Side-chain edits in a nanobody against a Eubacteriales protein

The target is a predicted transcriptional regulator from Eubacteriales, possibly a single domain of it: MLYTERIKALRSDHDLNQTQVARAIHVAQTTYSDYEKGKVRIPVECLIQLAKFYDVDMNYITGVSDTLQPFPHA

The starting nanobody, numbered sequentially along its chain, is: QWQLVESGGGLVQAGGSLRLSCTASGFTFSISLMGWYRQTAGNEREWVAFISSFDIAVYADSVKGRFTISRDNAKNTVYLQMNSLKPEDTAVYYCAAYTLRYGTRYSYFDKYWGQGTPVTVSS

Computed backbone of the complex, before any changes:
């Protein structure tokens, strides 16, 4: 699964709009919209922030794995 | 077996403050996305705030700058500090939890709701 599809699904499942997620990762709403559409490549730091926000691992948020696993906790 | 129990609601004058608490049991609080919703009569529940297991907080526009969500994992409790209250904030406030089922495929959520605590803000 593409990460763009994965992050859109995570947002929809939490009943959040793009502005709310953009605030969680400290970007403008228009920037976040471009990440979901695949118009702009998402920085790895933003993917890490999204993974922490939803508490999913990087294999899940990148779409490499379809199995839900938590983000590593220290 | 799960519970979410809200407290701290009441009557307050406009400009005042209240602190809501919600204590969880029967599910893993520390990995849950915790949140607050509110509802007025005849309307759907409106989202107010979320706080992630990593303490990332997100707010609805109508409350940003006035409300603060926080959590204490040792007490299984999420808080909503409500400052500069307005009559428009009058509602029944509900605690909610979103808990992913790890080890399953795709985003599978358990969603839990509290019973609600009423808040009235008089002008």

All structures and binding effects described here are computed, and none is an experimental measurement.

1. L33R, in CDR1, leaves predicted affinity about level with the starting design, which remains the reference (the best design so far, on which each step builds). The binder's Leu33 lies against target His14 and Phe53. Arginine instead hydrogen-bonds to the His14 backbone and touches target Leu16, while binder Ser107 loses a hydrogen bond to target Tyr60. Gains and losses appear to cancel.

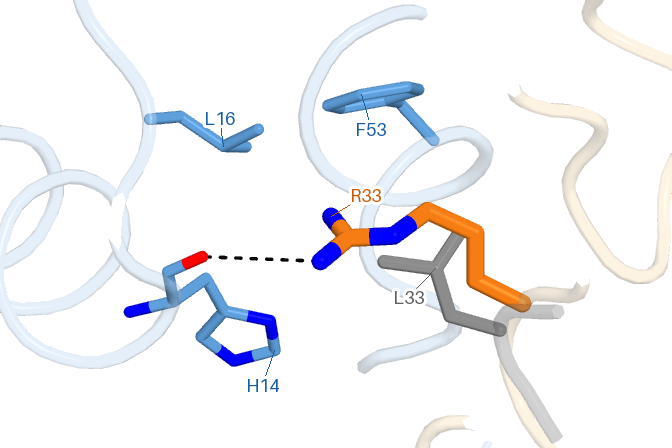
L33R is shown with the old side chain in gray, the new one in orange, and target His14, Leu16 and Phe53 in blue. Dashes in these pictures mark polar contacts in a single prediction; the text counts only contacts that most of the models share.

2. Y106M, in CDR3, makes little difference to the calculation and is not kept. Tyr106 contacts target Met1 and hydrogen-bonds to target Asp66, whereas methionine only grazes the surface. The salt bridge from binder Arg105 to Asp66 also disappears, suggesting that this patch contributes less than its contacts imply.

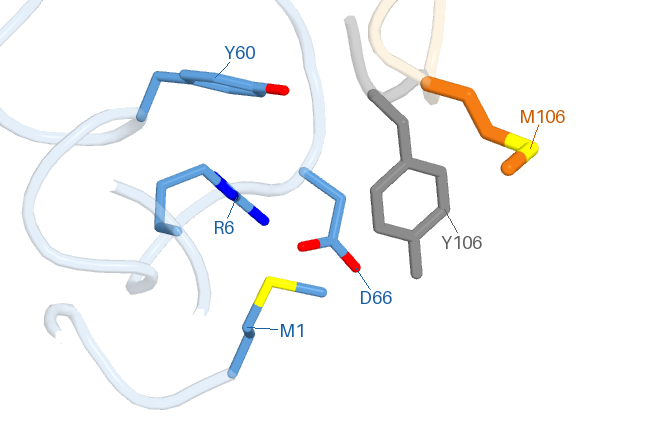
Y106M is shown beside target Met1, Arg6, Tyr60 and Asp66.

3. With F54L, in CDR2, predicted affinity falls, and the reference stands. Phe54 rests against target Lys52, Asp55, Phe71 and His73. Leucine no longer reaches Asp55, and binder Ile56 loses target Ala24, although binder Tyr102 gains a hydrogen bond to Asp55. A broad, flat ring probably fits among these aromatic neighbours better than a smaller, branched chain.

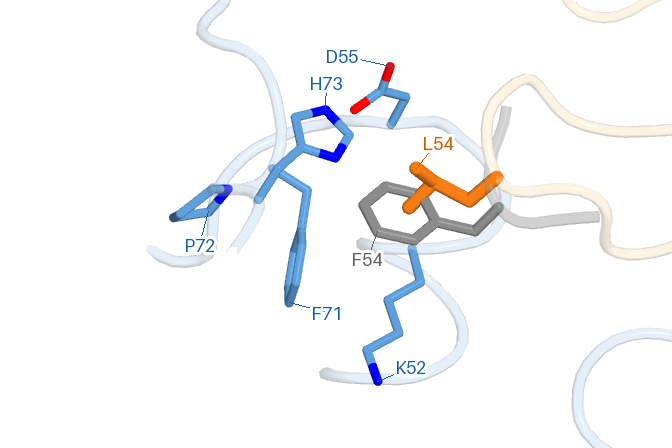
F54L is shown among target Lys52, Asp55, Phe71 and His73.

4. I56Y, also in CDR2, is disfavored by the calculation and set aside. Ile56 meets target Ala24, Lys52 and Phe53, but tyrosine retains only Lys52. This largely nonpolar patch seems to suit a compact aliphatic group better than a long ring with a polar tip.

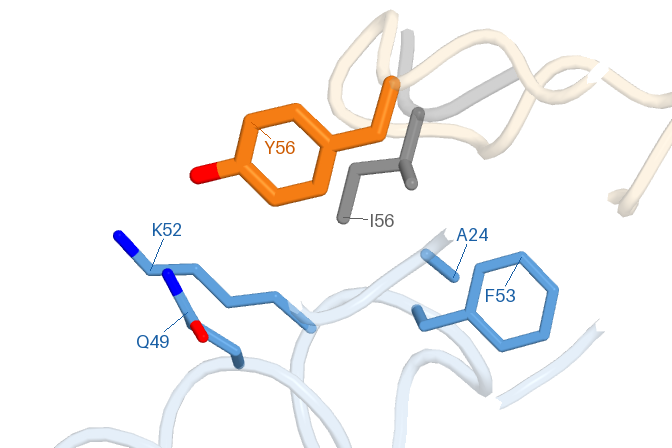
I56Y is shown with target Ala24, Gln49, Lys52 and Phe53.

5. K111R, in CDR3, has no clear effect on predicted affinity, so lysine stays. Either side chain forms a salt bridge with target Asp15, consistent with the preserved positive charge. Binder Ser107 loses some contact with target Asp13 and Tyr60 at no evident cost.

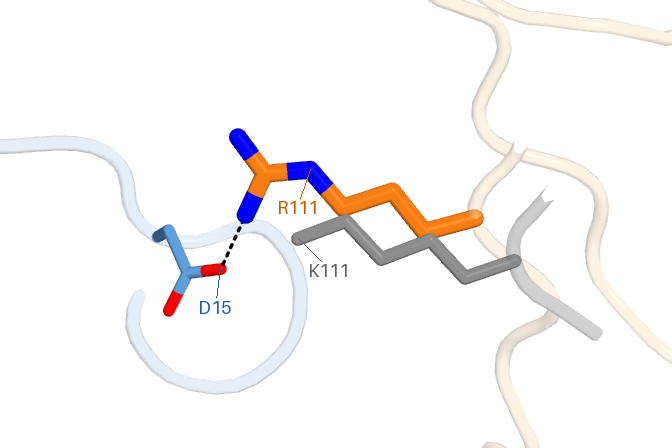
K111R is shown next to target Asp15.

6. I56W lowers predicted affinity and is dropped. Tryptophan keeps target Lys52 and Phe53 and reaches Gln49, but gives up Ala24. Tyrosine loses that same contact, so both aromatic replacements may be too bulky to settle where isoleucine does.

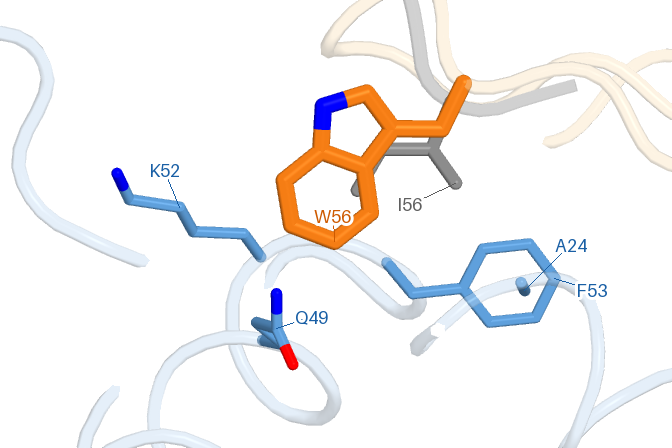
I56W is shown with target Ala24, Gln49, Lys52 and Phe53.

7. Predicted affinity rises with I31T, in CDR1, and this variant becomes the reference. Isoleucine only brushes target Asp55, whereas threonine sits against it. A smaller, polar side chain is plausibly a better neighbour for a carboxylate, although no hydrogen bond between them is modelled.

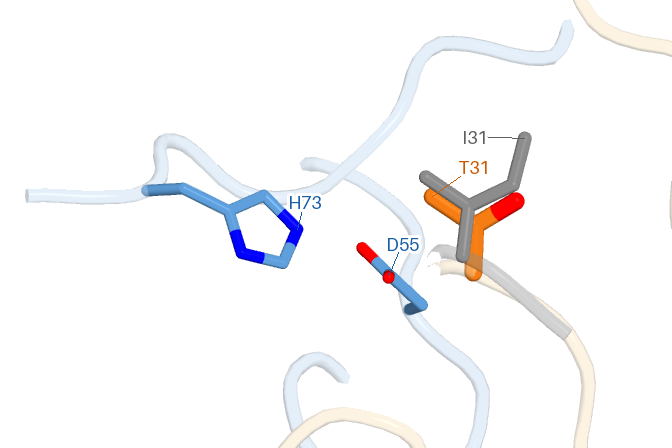
I31T is shown near target Asp55 and His73.

8. G103M+Y106M, both in CDR3, is disfavored by the calculation and not carried forward. In the reference, Gly103 and Tyr106 make backbone-to-backbone hydrogen bonds with target Leu68 and Asp66, respectively. Neither methionine holds a stable contact, and binder Tyr102 loses its links to target Asp55, Leu68 and Gln69. Since Y106M alone is neutral in step 2, the loop may need glycine's conformational freedom, but G103M is not tested separately.

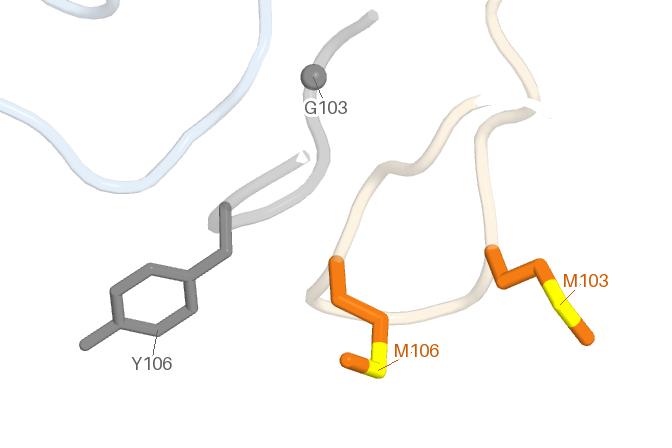
G103M+Y106M is shown with the old binder superimposed on the new pose and no target residue near enough to draw.

9. F54L, now in the presence of Thr31, again lowers predicted affinity, and phenylalanine is retained. Leucine keeps target Lys52 and His73 but loses Phe71, and binder Thr31 parts from target Asp55. The lost contacts differ from those in step 3, yet both results suggest that leucine fills this site less well.

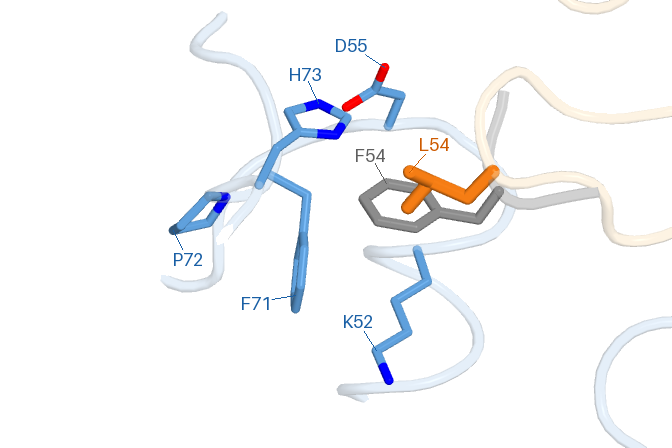
F54L is shown beside target Lys52, Asp55, Phe71 and His73.

10. The calculation disfavors F54R+R101D, which spans CDR2 and CDR3, and the reference is unchanged. Arg54 touches target Lys52 and hydrogen-bonds to His73 but lacks the contact with Phe71, while binder Ile56 loses Lys52. Binder position 101 scarcely reaches target Leu68 with either side chain. Loss of the ring is a plausible cause, though its effect cannot be separated from the charge reversal.

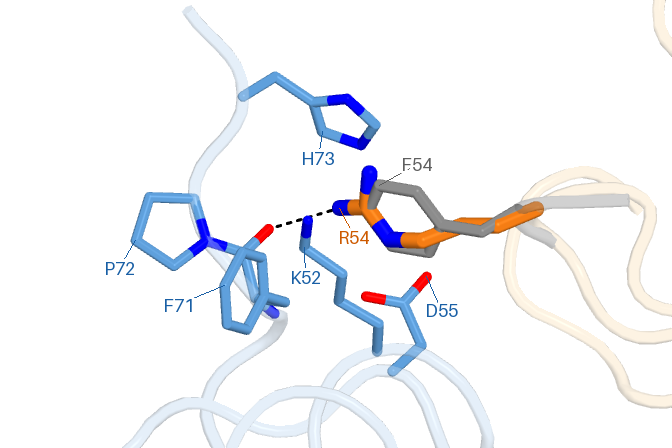
F54R is shown among target Lys52, Asp55, Phe71 and His73.

11. With L33Q, predicted affinity falls, so leucine stays. Glutamine hydrogen-bonds to target His14 and the backbone of target Tyr54 but abandons Phe53. Binder Thr31 and Tyr102 also lose contacts with target Asp55, although others form nearby. Because arginine is tolerated here in step 1, polarity alone is an unlikely explanation, and the rearrangement around Asp55 may matter more.

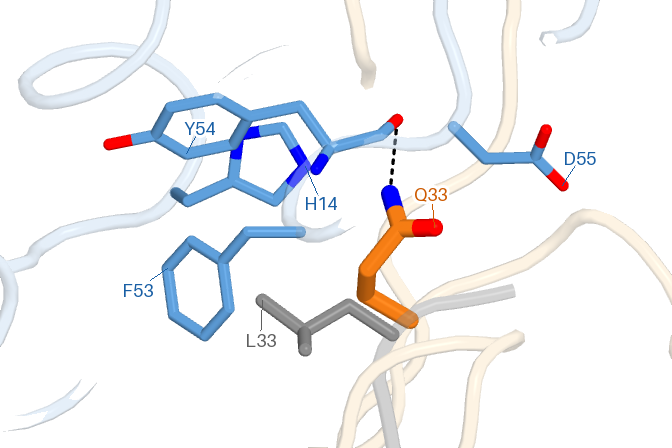
L33Q is shown with target His14, Phe53, Tyr54 and Asp55.

12. V58I+Y98R is favored by the calculation, and both edits enter the reference. In CDR2, Ile58 keeps valine's contacts with target Gln20, Arg23 and Ala24 and also reaches Phe53. In CDR3, Arg98 stays against target His14 and bonds to its backbone, giving up tyrosine's hydrogen bond to target Asp15. Fuller nonpolar packing or the new hydrogen bond could each help, and neither edit can be credited alone.

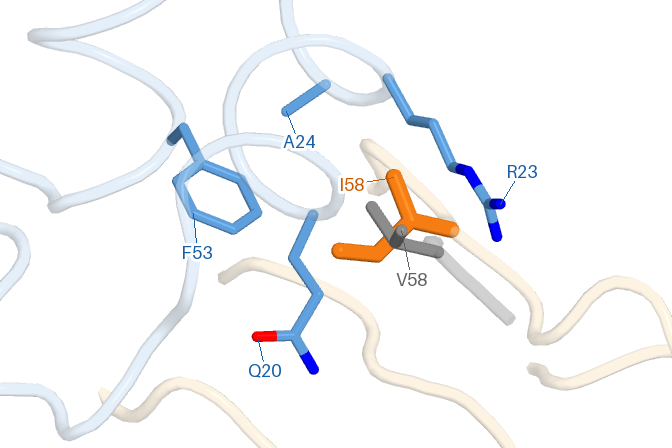
V58I is shown against target Gln20, Arg23, Ala24 and Phe53.

13. F109V, in CDR3, raises predicted affinity and is carried forward. Valine touches target Asp13 and His14 just as phenylalanine does, and binder Lys111 gains a hydrogen bond to the Asp13 backbone. The smaller side chain may let the loop sit more comfortably against the end of this target helix.

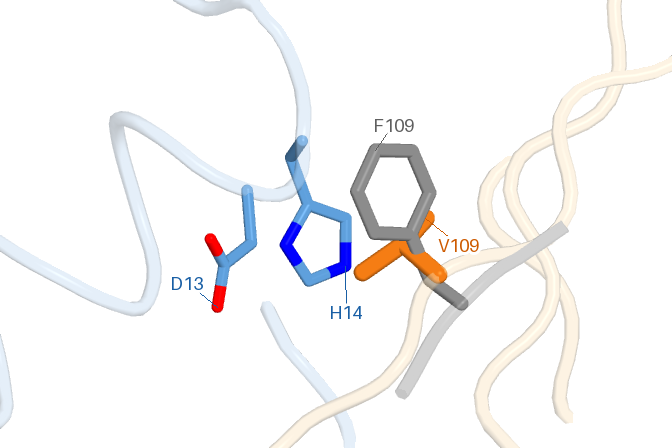
F109V is shown beside target Asp13 and His14.

14. Y106F+S107K, in CDR3, leaves predicted affinity essentially unchanged and is not adopted. Phe106 exchanges tyrosine's contacts with target Met1 and Asp66 for packing against Asp13, Tyr60 and Leu68. Binder Lys107 lacks serine's hydrogen bonds to target Asp13 and Tyr60. The new packing may offset the lost polar bonds.

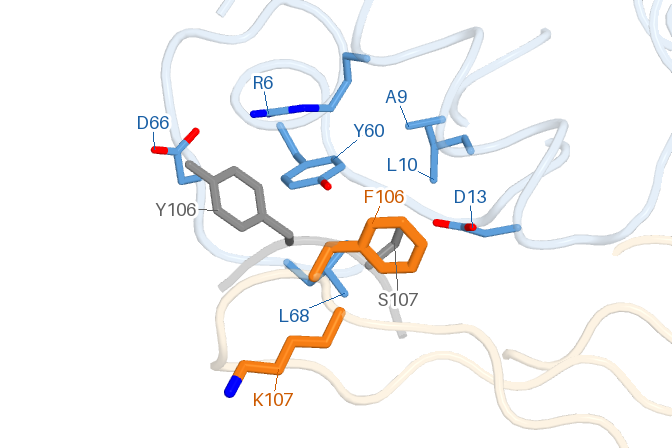
Y106F+S107K is shown with target residues including Asp13, Tyr60, Asp66 and Leu68.

15. The calculation is indifferent to R105D, in CDR3, and the reference keeps arginine. Its salt bridge with target Asp66 gives way to a hydrogen bond from aspartate to target Thr67, and binder Tyr106 loses its bonds to Asp66. Tolerance of a charge reversal again suggests that the Asp66 contacts are dispensable.

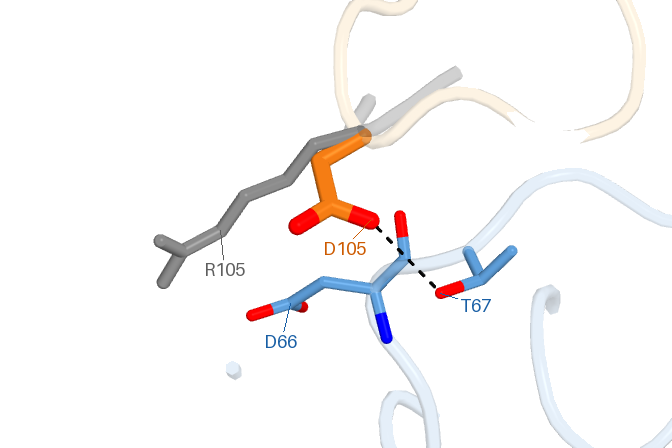
R105D is shown next to target Asp66 and Thr67.

16. Predicted affinity falls with F54L+R101D, and neither edit is kept. Leu54 loses the ring's contact with target Asp55, while position 101 stays at the margin of target Leu68. Binder Thr31 also loses Asp55, and binder Tyr106 loosens from target Asp66. F54L is disfavored alone in earlier steps and could suffice to explain the result, leaving the effect of R101D unknown.

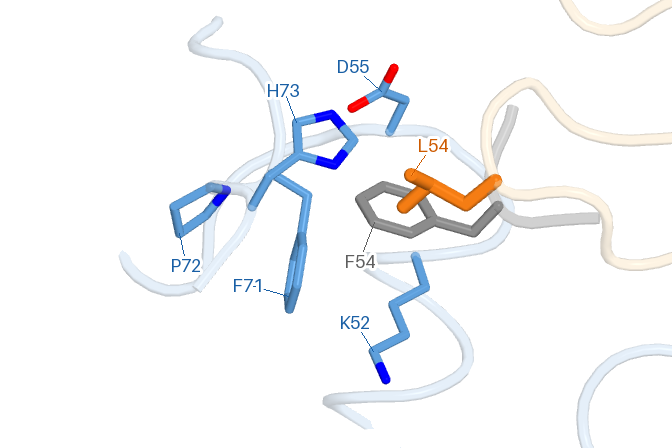
F54L is shown with target Lys52, Asp55, Phe71 and His73.

17. T31H gives about the same predicted affinity, so threonine remains. Histidine hydrogen-bonds to target Asp55 where threonine rests against it. Together with step 7, this suggests that polarity matters more than small size at this binder position.

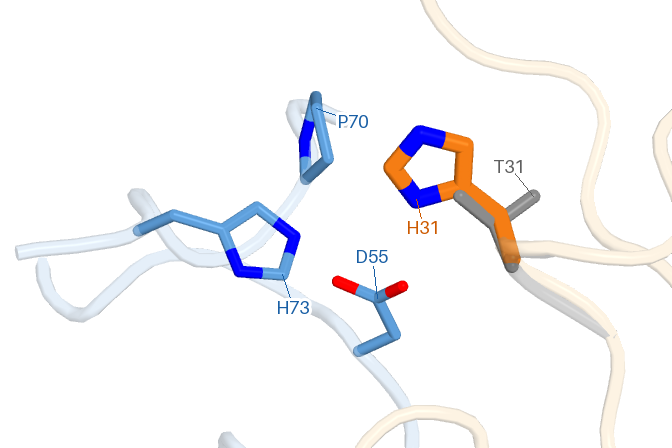
T31H is shown near target Asp55, Pro70 and His73.

The best design carries I31T+V58I+Y98R+F109V, and its predicted affinity is far above that of the start: QWQLVESGGGLVQAGGSLRLSCTASGFTFSTSLMGWYRQTAGNEREWVAFISSFDIAIYADSVKGRFTISRDNAKNTVYLQMNSLKPEDTAVYYCAARTLRYGTRYSYVDKYWGQGTPVTVSS

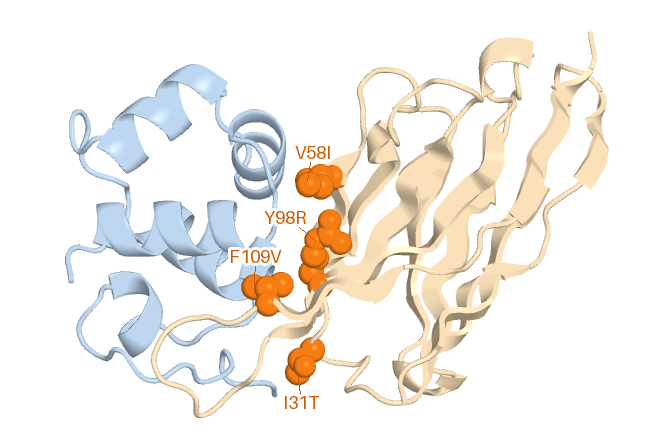
The final complex is shown with the target in pale blue, the binder in pale orange and the side chains that differ from the start as orange spheres.

The predictions favor a binder whose CDR2 covers the target surface around Ala24, Lys52, Phe53 and Phe71 with well-fitted nonpolar side chains: an aromatic ring at 54 and compact aliphatic groups at 56 and 58. In CDR1, they favor polar threonine or histidine at 31, facing target Asp55, and accept leucine or arginine at 33. Near target Asp13, His14 and Asp15, they prefer valine to phenylalanine at 109 and accept lysine or arginine at 111, while Arg98 is supported only in combination with Ile58.

The binder's Tyr102 to Thr104 segment lies along target Leu68, held partly by backbone hydrogen bonds, and is probably best left with its glycine. Positions 105 to 107 are more permissive. The edits to avoid, according to the calculation, are leucine at 54, large aromatics at 56 and glutamine at 33, and, less certainly, arginine at 54 and methionine at 103.